# Stepwise mutation of a minibinder against an S24 family peptidase

The target is an S24 family peptidase from Rhodobacterales.

Target sequence: MRHSLKASPSQLRIMHVEGDSMAPTLLNGDTVLVDMARRAPNPPGIFVLDDGIGLVAKRLEHIPNSDPPGVRVISDNKHYPEYERTADEIHIVGRIRWFAREI

Starting binder sequence: SEESNFDYVAELEKMLDKLENGELVFGPLDEDEEELIEFIKELEAALEEEEEEEEEEDDEERRLRRRLLRTLIRLARKNKNVMAMGKVRA

All structures and binding outcomes described here are computational predictions, and none has been measured.

## 1. L72I

Binder Leu72, in helix 3, rests against target Trp98. With L72I, the binder is predicted to bind about as avidly as the starting design, which remains the running best. Ile72 meets target Leu33 instead, apparently trading one hydrophobic contact for a comparable one.

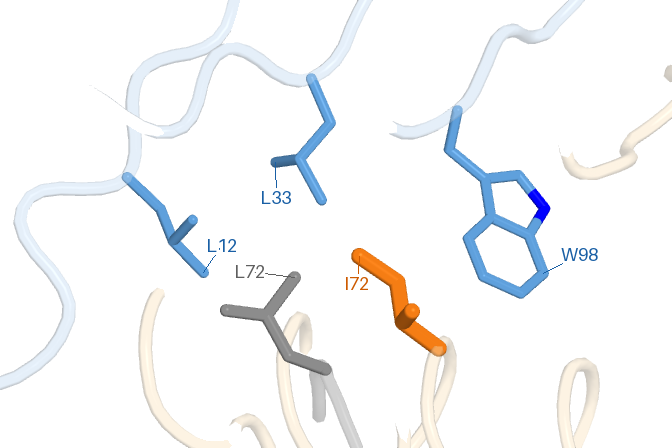
L72I with target Leu12, Leu33 and Trp98; close-ups show the old side chain in gray, the new one in orange and target residues in blue. The close-ups each come from a single predicted structure, whose polar contacts are dashed; only those that persist from model to model count as bonds in the text.

## 2. G27I

Binder Gly27, in strand 1, forms a backbone hydrogen bond with target Phe99. Per the model, G27I probably leaves recognition intact, and it is not retained. Ile27 keeps the bond and adds packing against Phe99, but the pose shifts and binder Tyr8 leaves target Ile14, possibly offsetting the gain.

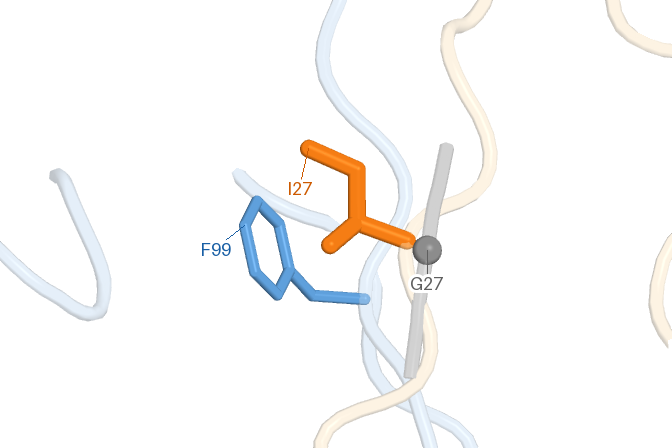
G27I with target Phe99.

## 3. E31F

Binder Glu31 lies in a loop and has no lasting contact with the target. Under E31F, predicted binding is essentially unaffected, so glutamate stays. Phe31 also finds no stable partner, which suggests that its ring has little to offer here.

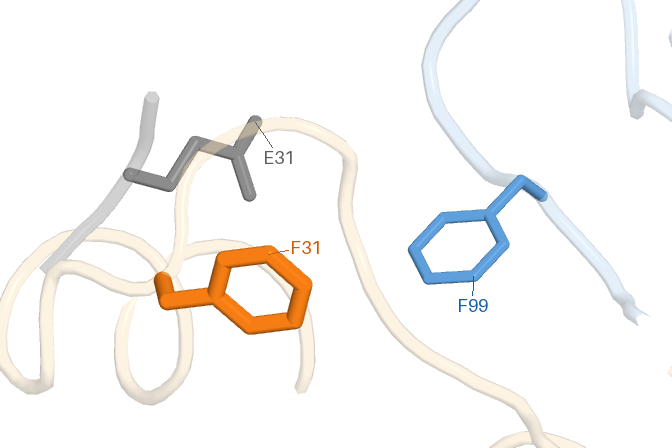
E31F with target Phe99, the old binder superposed on the new pose.

## 4. D30M

This step concerns binder Asp30, a loop residue salt-bridged to target Arg95. D30M makes little difference to modelled binding and is set aside. Met30 only grazes target Arg97, and binder Lys18 stops packing against target Glu102. The Arg95 bridge appears dispensable.

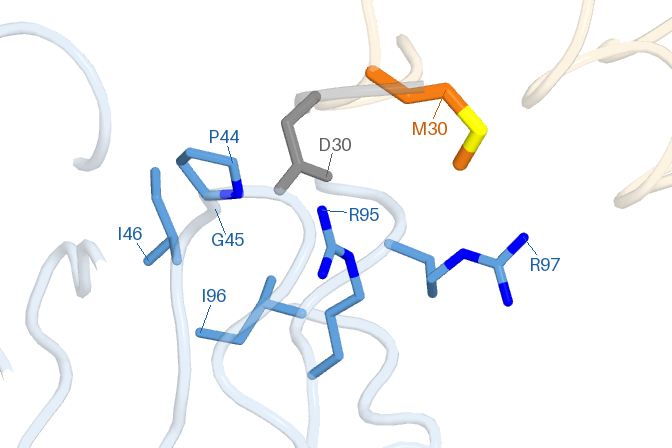
D30M with target Pro44, Gly45, Ile46, Arg95, Ile96 and Arg97.

## 5. L12N

Binder Leu12, in helix 1, lies against target Ile14. L12N seems not to matter for predicted binding and is not adopted. The polar Asn12 scarcely reaches Ile14, and packing between binder Lys18 and target Glu102 is lost, implying that neither contact is essential in this design.

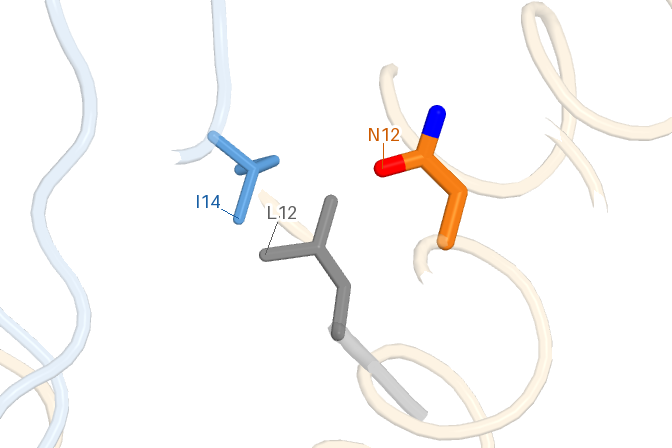
L12N with target Ile14, the old binder superposed on the new pose.

## 6. E23Y

Binder Glu23, in the loop before strand 1, shares a backbone hydrogen bond with target Ile103. Given E23Y, the model expects largely unaltered binding, and the running best stands. Tyr23 preserves the bond, as is reasonable for a main-chain interaction, although binder Tyr8 loses contact with target Ile14.

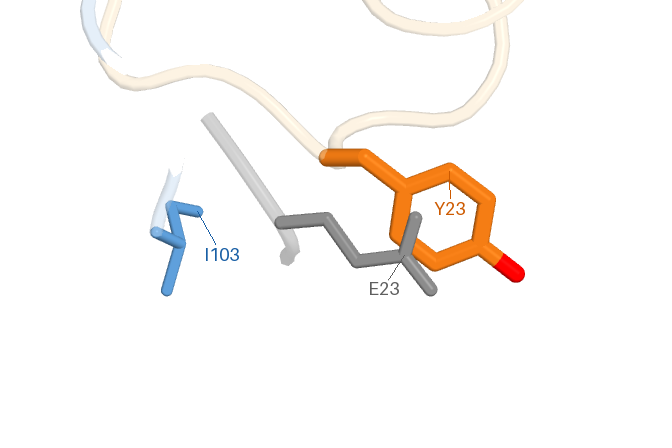
E23Y with target Ile103.

## 7. F6A

Binder Phe6, in helix 1, has no consistent partner on the target. The F6A binder is expected to bind about as avidly as the running best and does not replace it. Ala6 likewise lacks a partner. The pose shifts and binder Tyr8 parts from target Ile14, at no apparent cost.

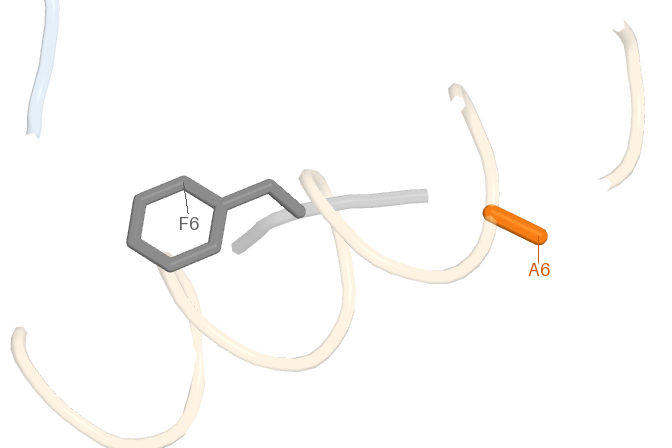
F6A, the old binder superposed on the new pose, with no target residue near enough to draw.

## 8. A45M

Binder Ala45, in helix 2, does not reliably touch the target. According to the model, A45M probably leaves recognition as it is, and alanine is kept. Despite its length, Met45 gains no stable contact, which likely explains the neutral result.

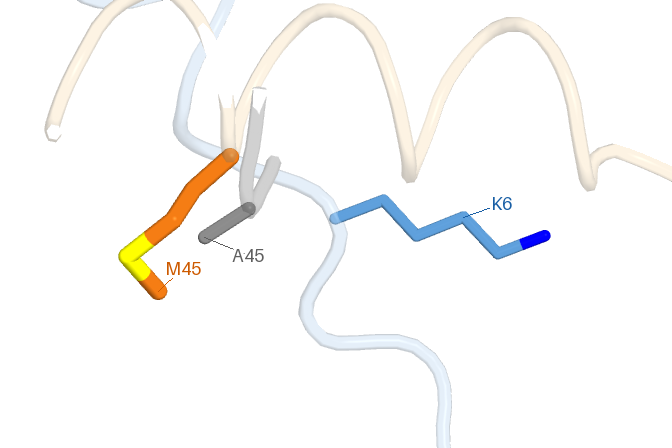
A45M with target Lys6.

## 9. L29S

Binder Leu29, in the loop after strand 1, nestles among target Leu26, Ile46, Ile96 and Phe99, and its backbone hydrogen-bonds to that of target Arg97. Under L29S, predicted binding is worse, and the mutation is rejected. The model cannot place this binder reliably, so its contacts are unknown. Serine may be too small to cover this hydrophobic patch.

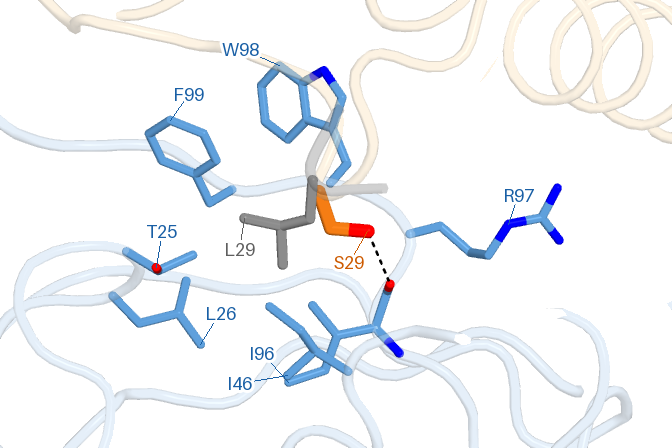
L29S with target Thr25, Leu26, Ile46 and Ile96 through Phe99.

## 10. E31I

E31I returns to binder Glu31, the loop residue without a steady partner. It leaves computed binding about the same and is not carried forward. Ile31 brushes target Arg97, while binder Asp30 switches its salt bridge from target Arg95 to Arg59, seemingly an even exchange.

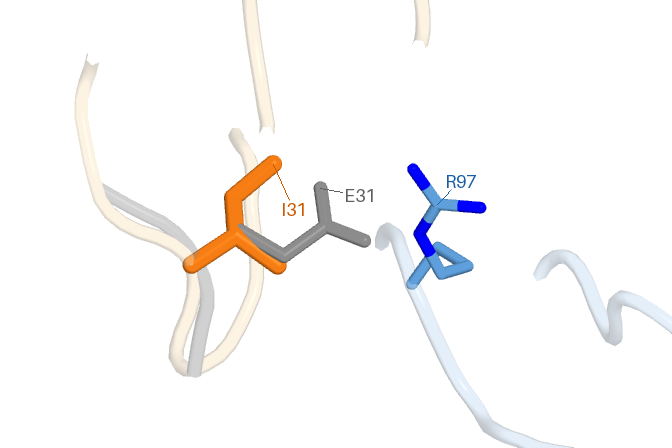
E31I with target Arg97.

## 11. G27M

Binder Gly27 holds target Phe99 through backbone hydrogen bonding alone. G27M seems to help predicted binding and gives the new running best. Met27 keeps the bond and packs against Phe99; the pose shifts, and binder Tyr8 and Lys18 lose their packing with target Ile14 and Glu102, respectively. Isoleucine reaches Phe99 without benefit, so the advantage may lie in how a flexible, unbranched side chain fits the ring.

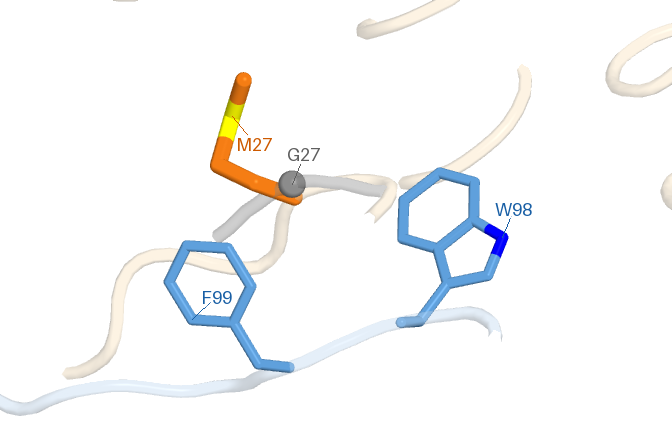
G27M with target Trp98 and Phe99.

## 12. D30K

In the running best, binder Asp30 has no persistent target contact. Given D30K, the model expects diminished binding, so aspartate stays. Lys30 has no stable partner either, and the contacts do not explain the loss. Since neutral methionine is tolerated in step 4, repulsion from nearby target arginines is one possibility.

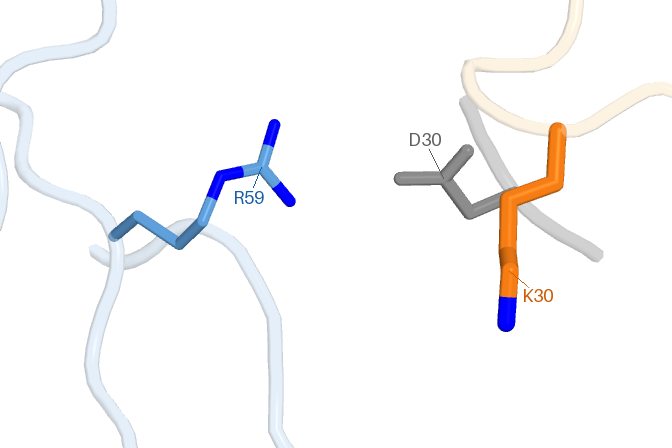
D30K with target Arg59.

## 13. E35V

Binder Glu35, in helix 2, lightly touches target Arg38 and Arg97. The E35V binder is predicted to bind less avidly than the running best and is discarded. Val35 only skims Arg97, and binder Asn79 loses contact with target Trp98. Removing a negative charge near arginines may be costly, as may valine's low helix propensity.

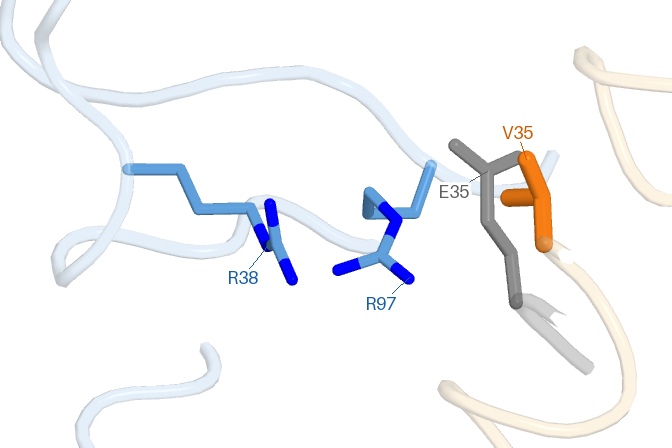
E35V with target Arg38 and Arg97.

## 14. F26Y

Binder Phe26, in strand 1, sits against target Trp98. Per the model, F26Y probably impairs recognition, and it is dropped. Tyr26 still meets Trp98, but binder Pro28, Leu36 and Asn79 lose contact with that residue while binder Leu29 and Leu72 gain it. The added hydroxyl may force a poorer arrangement around the indole.

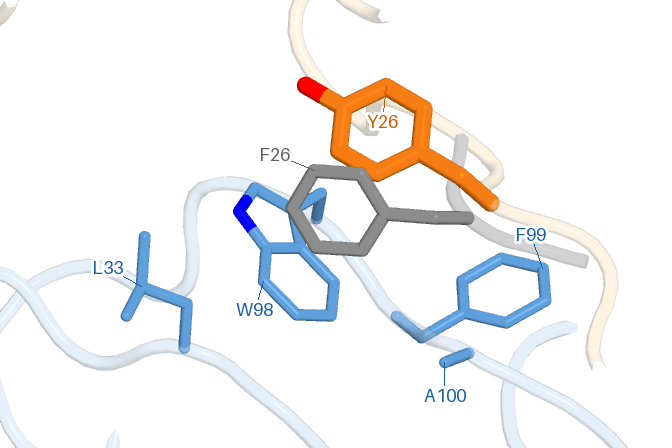
F26Y with target Leu33, Trp98, Phe99 and Ala100.

## 15. M27D

Binder Met27 engages target Phe99 through both packing and a backbone hydrogen bond. Under M27D, modelled binding is worse, and methionine is retained. Asp27 keeps both interactions, and binder Ala46 and Leu69 gain contact with target Pro9, so lost contacts are not the explanation. A carboxylate is probably costly to desolvate against an aromatic ring.

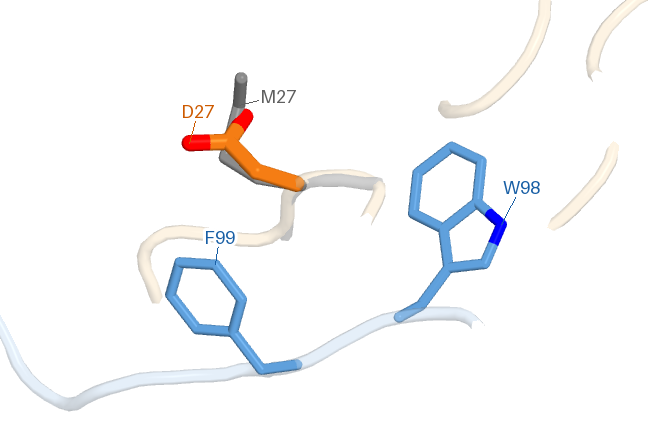
M27D with target Trp98 and Phe99.

## 16. L24M

This step concerns binder Leu24, in strand 1, which lies along target Ala100, Arg101 and Glu102. L24M helps predicted binding and joins G27M in the running best. Met24 keeps the same partners, while binder Met15 now packs against target Thr31 and binder Lys18 against target Glu102. The unbranched side chain may let helix 1 settle closer.

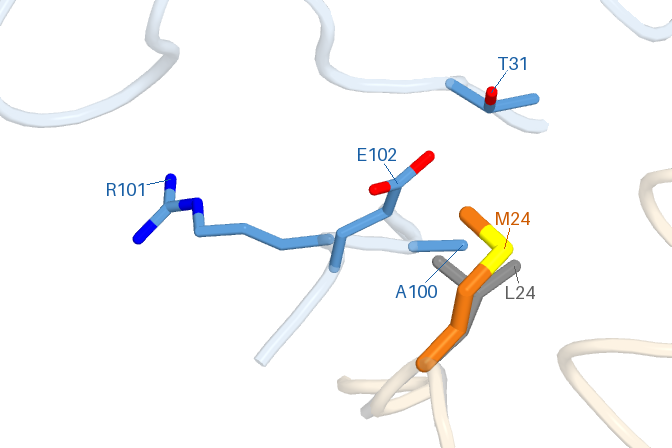
L24M with target Thr31, Ala100, Arg101 and Glu102.

## 17. L29N

Binder Leu29 now contacts target Ile46, Ile96, Arg97 and Phe99, with a backbone hydrogen bond to Arg97. L29N seems to matter little for computed binding and is not kept. Asn29 retains only Phe99, and the pose shifts. Binder Glu11, Met15 and Met27 gain packing with target Ile14, Leu33 and Ala100, respectively, while binder Lys18, Val25 and Pro28 lose some. The gains may compensate for the losses. Because the background has changed, the contrast with L29S cannot be assigned to the side chain alone.

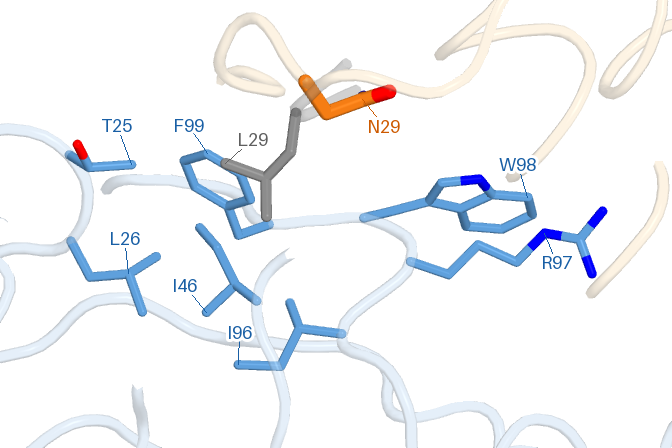
L29N with target Thr25, Leu26, Ile46 and Ile96 through Phe99.

## 18. F26M

In the running best, binder Phe26 leans on target Trp98. Given F26M, the model expects greatly improved binding, and the mutation is carried forward. Met26 reaches both Trp98 and target Ala100. Binder Tyr8 now packs against target Arg13 and Ile14 and hydrogen-bonds to the Ile14 backbone, although binder Lys18, Val25 and Leu29 lose some packing. Methionine may fit where the rigid rings of phenylalanine and tyrosine are awkward, allowing the strand and helix 1 to engage together.

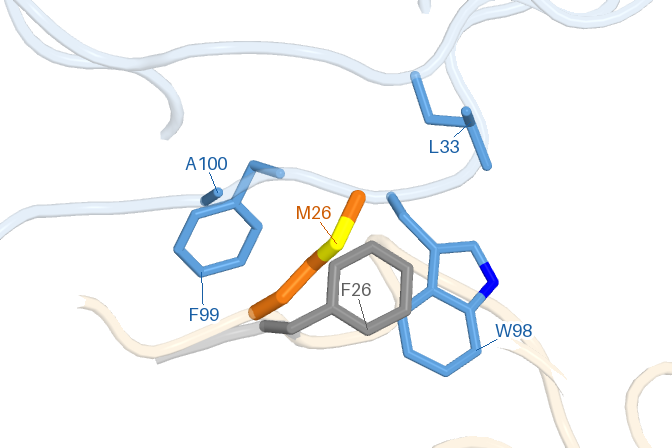
F26M with target Leu33, Trp98, Phe99 and Ala100.

## 19. L43F

Binder Leu43, in helix 2, makes marginal contact with target Leu12. The L43F binder is predicted to bind less avidly than the running best and is rejected. Phe43 packs more fully against Leu12, so the contacts do not account for the decline; the bulkier ring may disturb the binder's own helical packing.

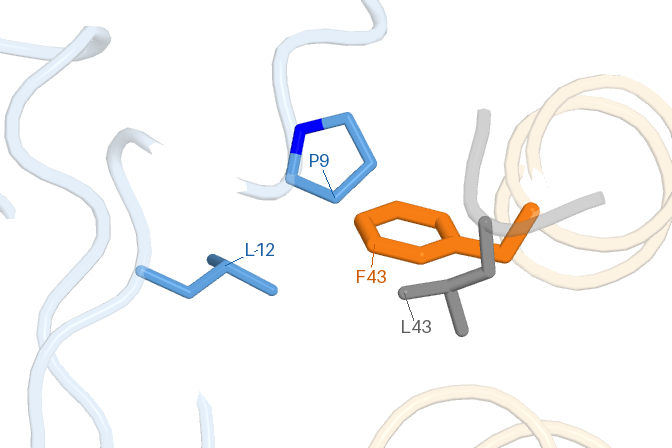
L43F with target Pro9 and Leu12.

## Final design and target preferences

The best design combines L24M/F26M/G27M. It has a confidently modelled interface and is predicted to bind far better than the starting design.

Final binder sequence: SEESNFDYVAELEKMLDKLENGEMVMMPLDEDEEELIEFIKELEAALEEEEEEEEEEDDEERRLRRRLLRTLIRLARKNKNVMAMGKVRA

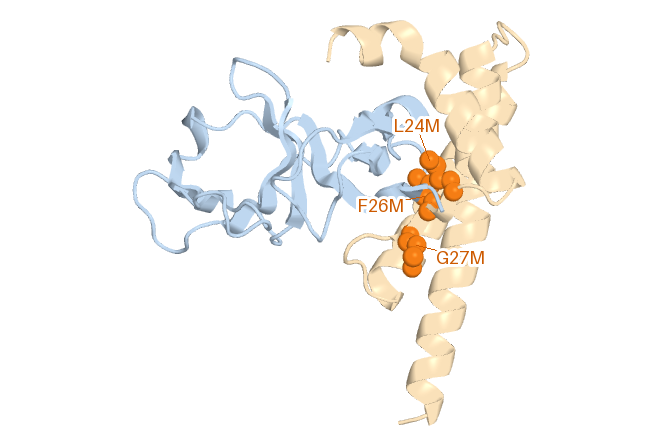
The final complex, with the target in pale blue, the binder in pale orange and side chains that differ from the start as orange spheres.

The predictions favor a binder that pairs with the target's C-terminal segment, through backbone hydrogen bonds from binder positions 23, 25, 27 and 29 to target Ile103, Arg101, Phe99 and Arg97. Flexible hydrophobic side chains suit this strand: methionine does best among the residues tried at binder position 24 (along target Ala100 to Glu102), 27 (against target Phe99) and especially 26 (against target Trp98 and Ala100).

Around the strand, binder Pro28, Phe39, Leu72, Leu75 and Ala76 give target Trp98 nonpolar surroundings, and binder Tyr8, Leu12 and Met15 cover target Ile14. Binder Leu29 covers target Ile46, Ile96 and Phe99, though asparagine is tolerated there in one background. Acidic residues appear to suit the neighborhood of target Arg59 and Arg97, even if binder Asp30 and Glu31 are individually replaceable in the starting design.

On the binder, the predictions disfavor tyrosine at 26, aspartate at 27, serine at 29, lysine at 30, valine at 35 and phenylalanine at 43. Added hydrophobic bulk at 31 or 45 brings no predicted benefit.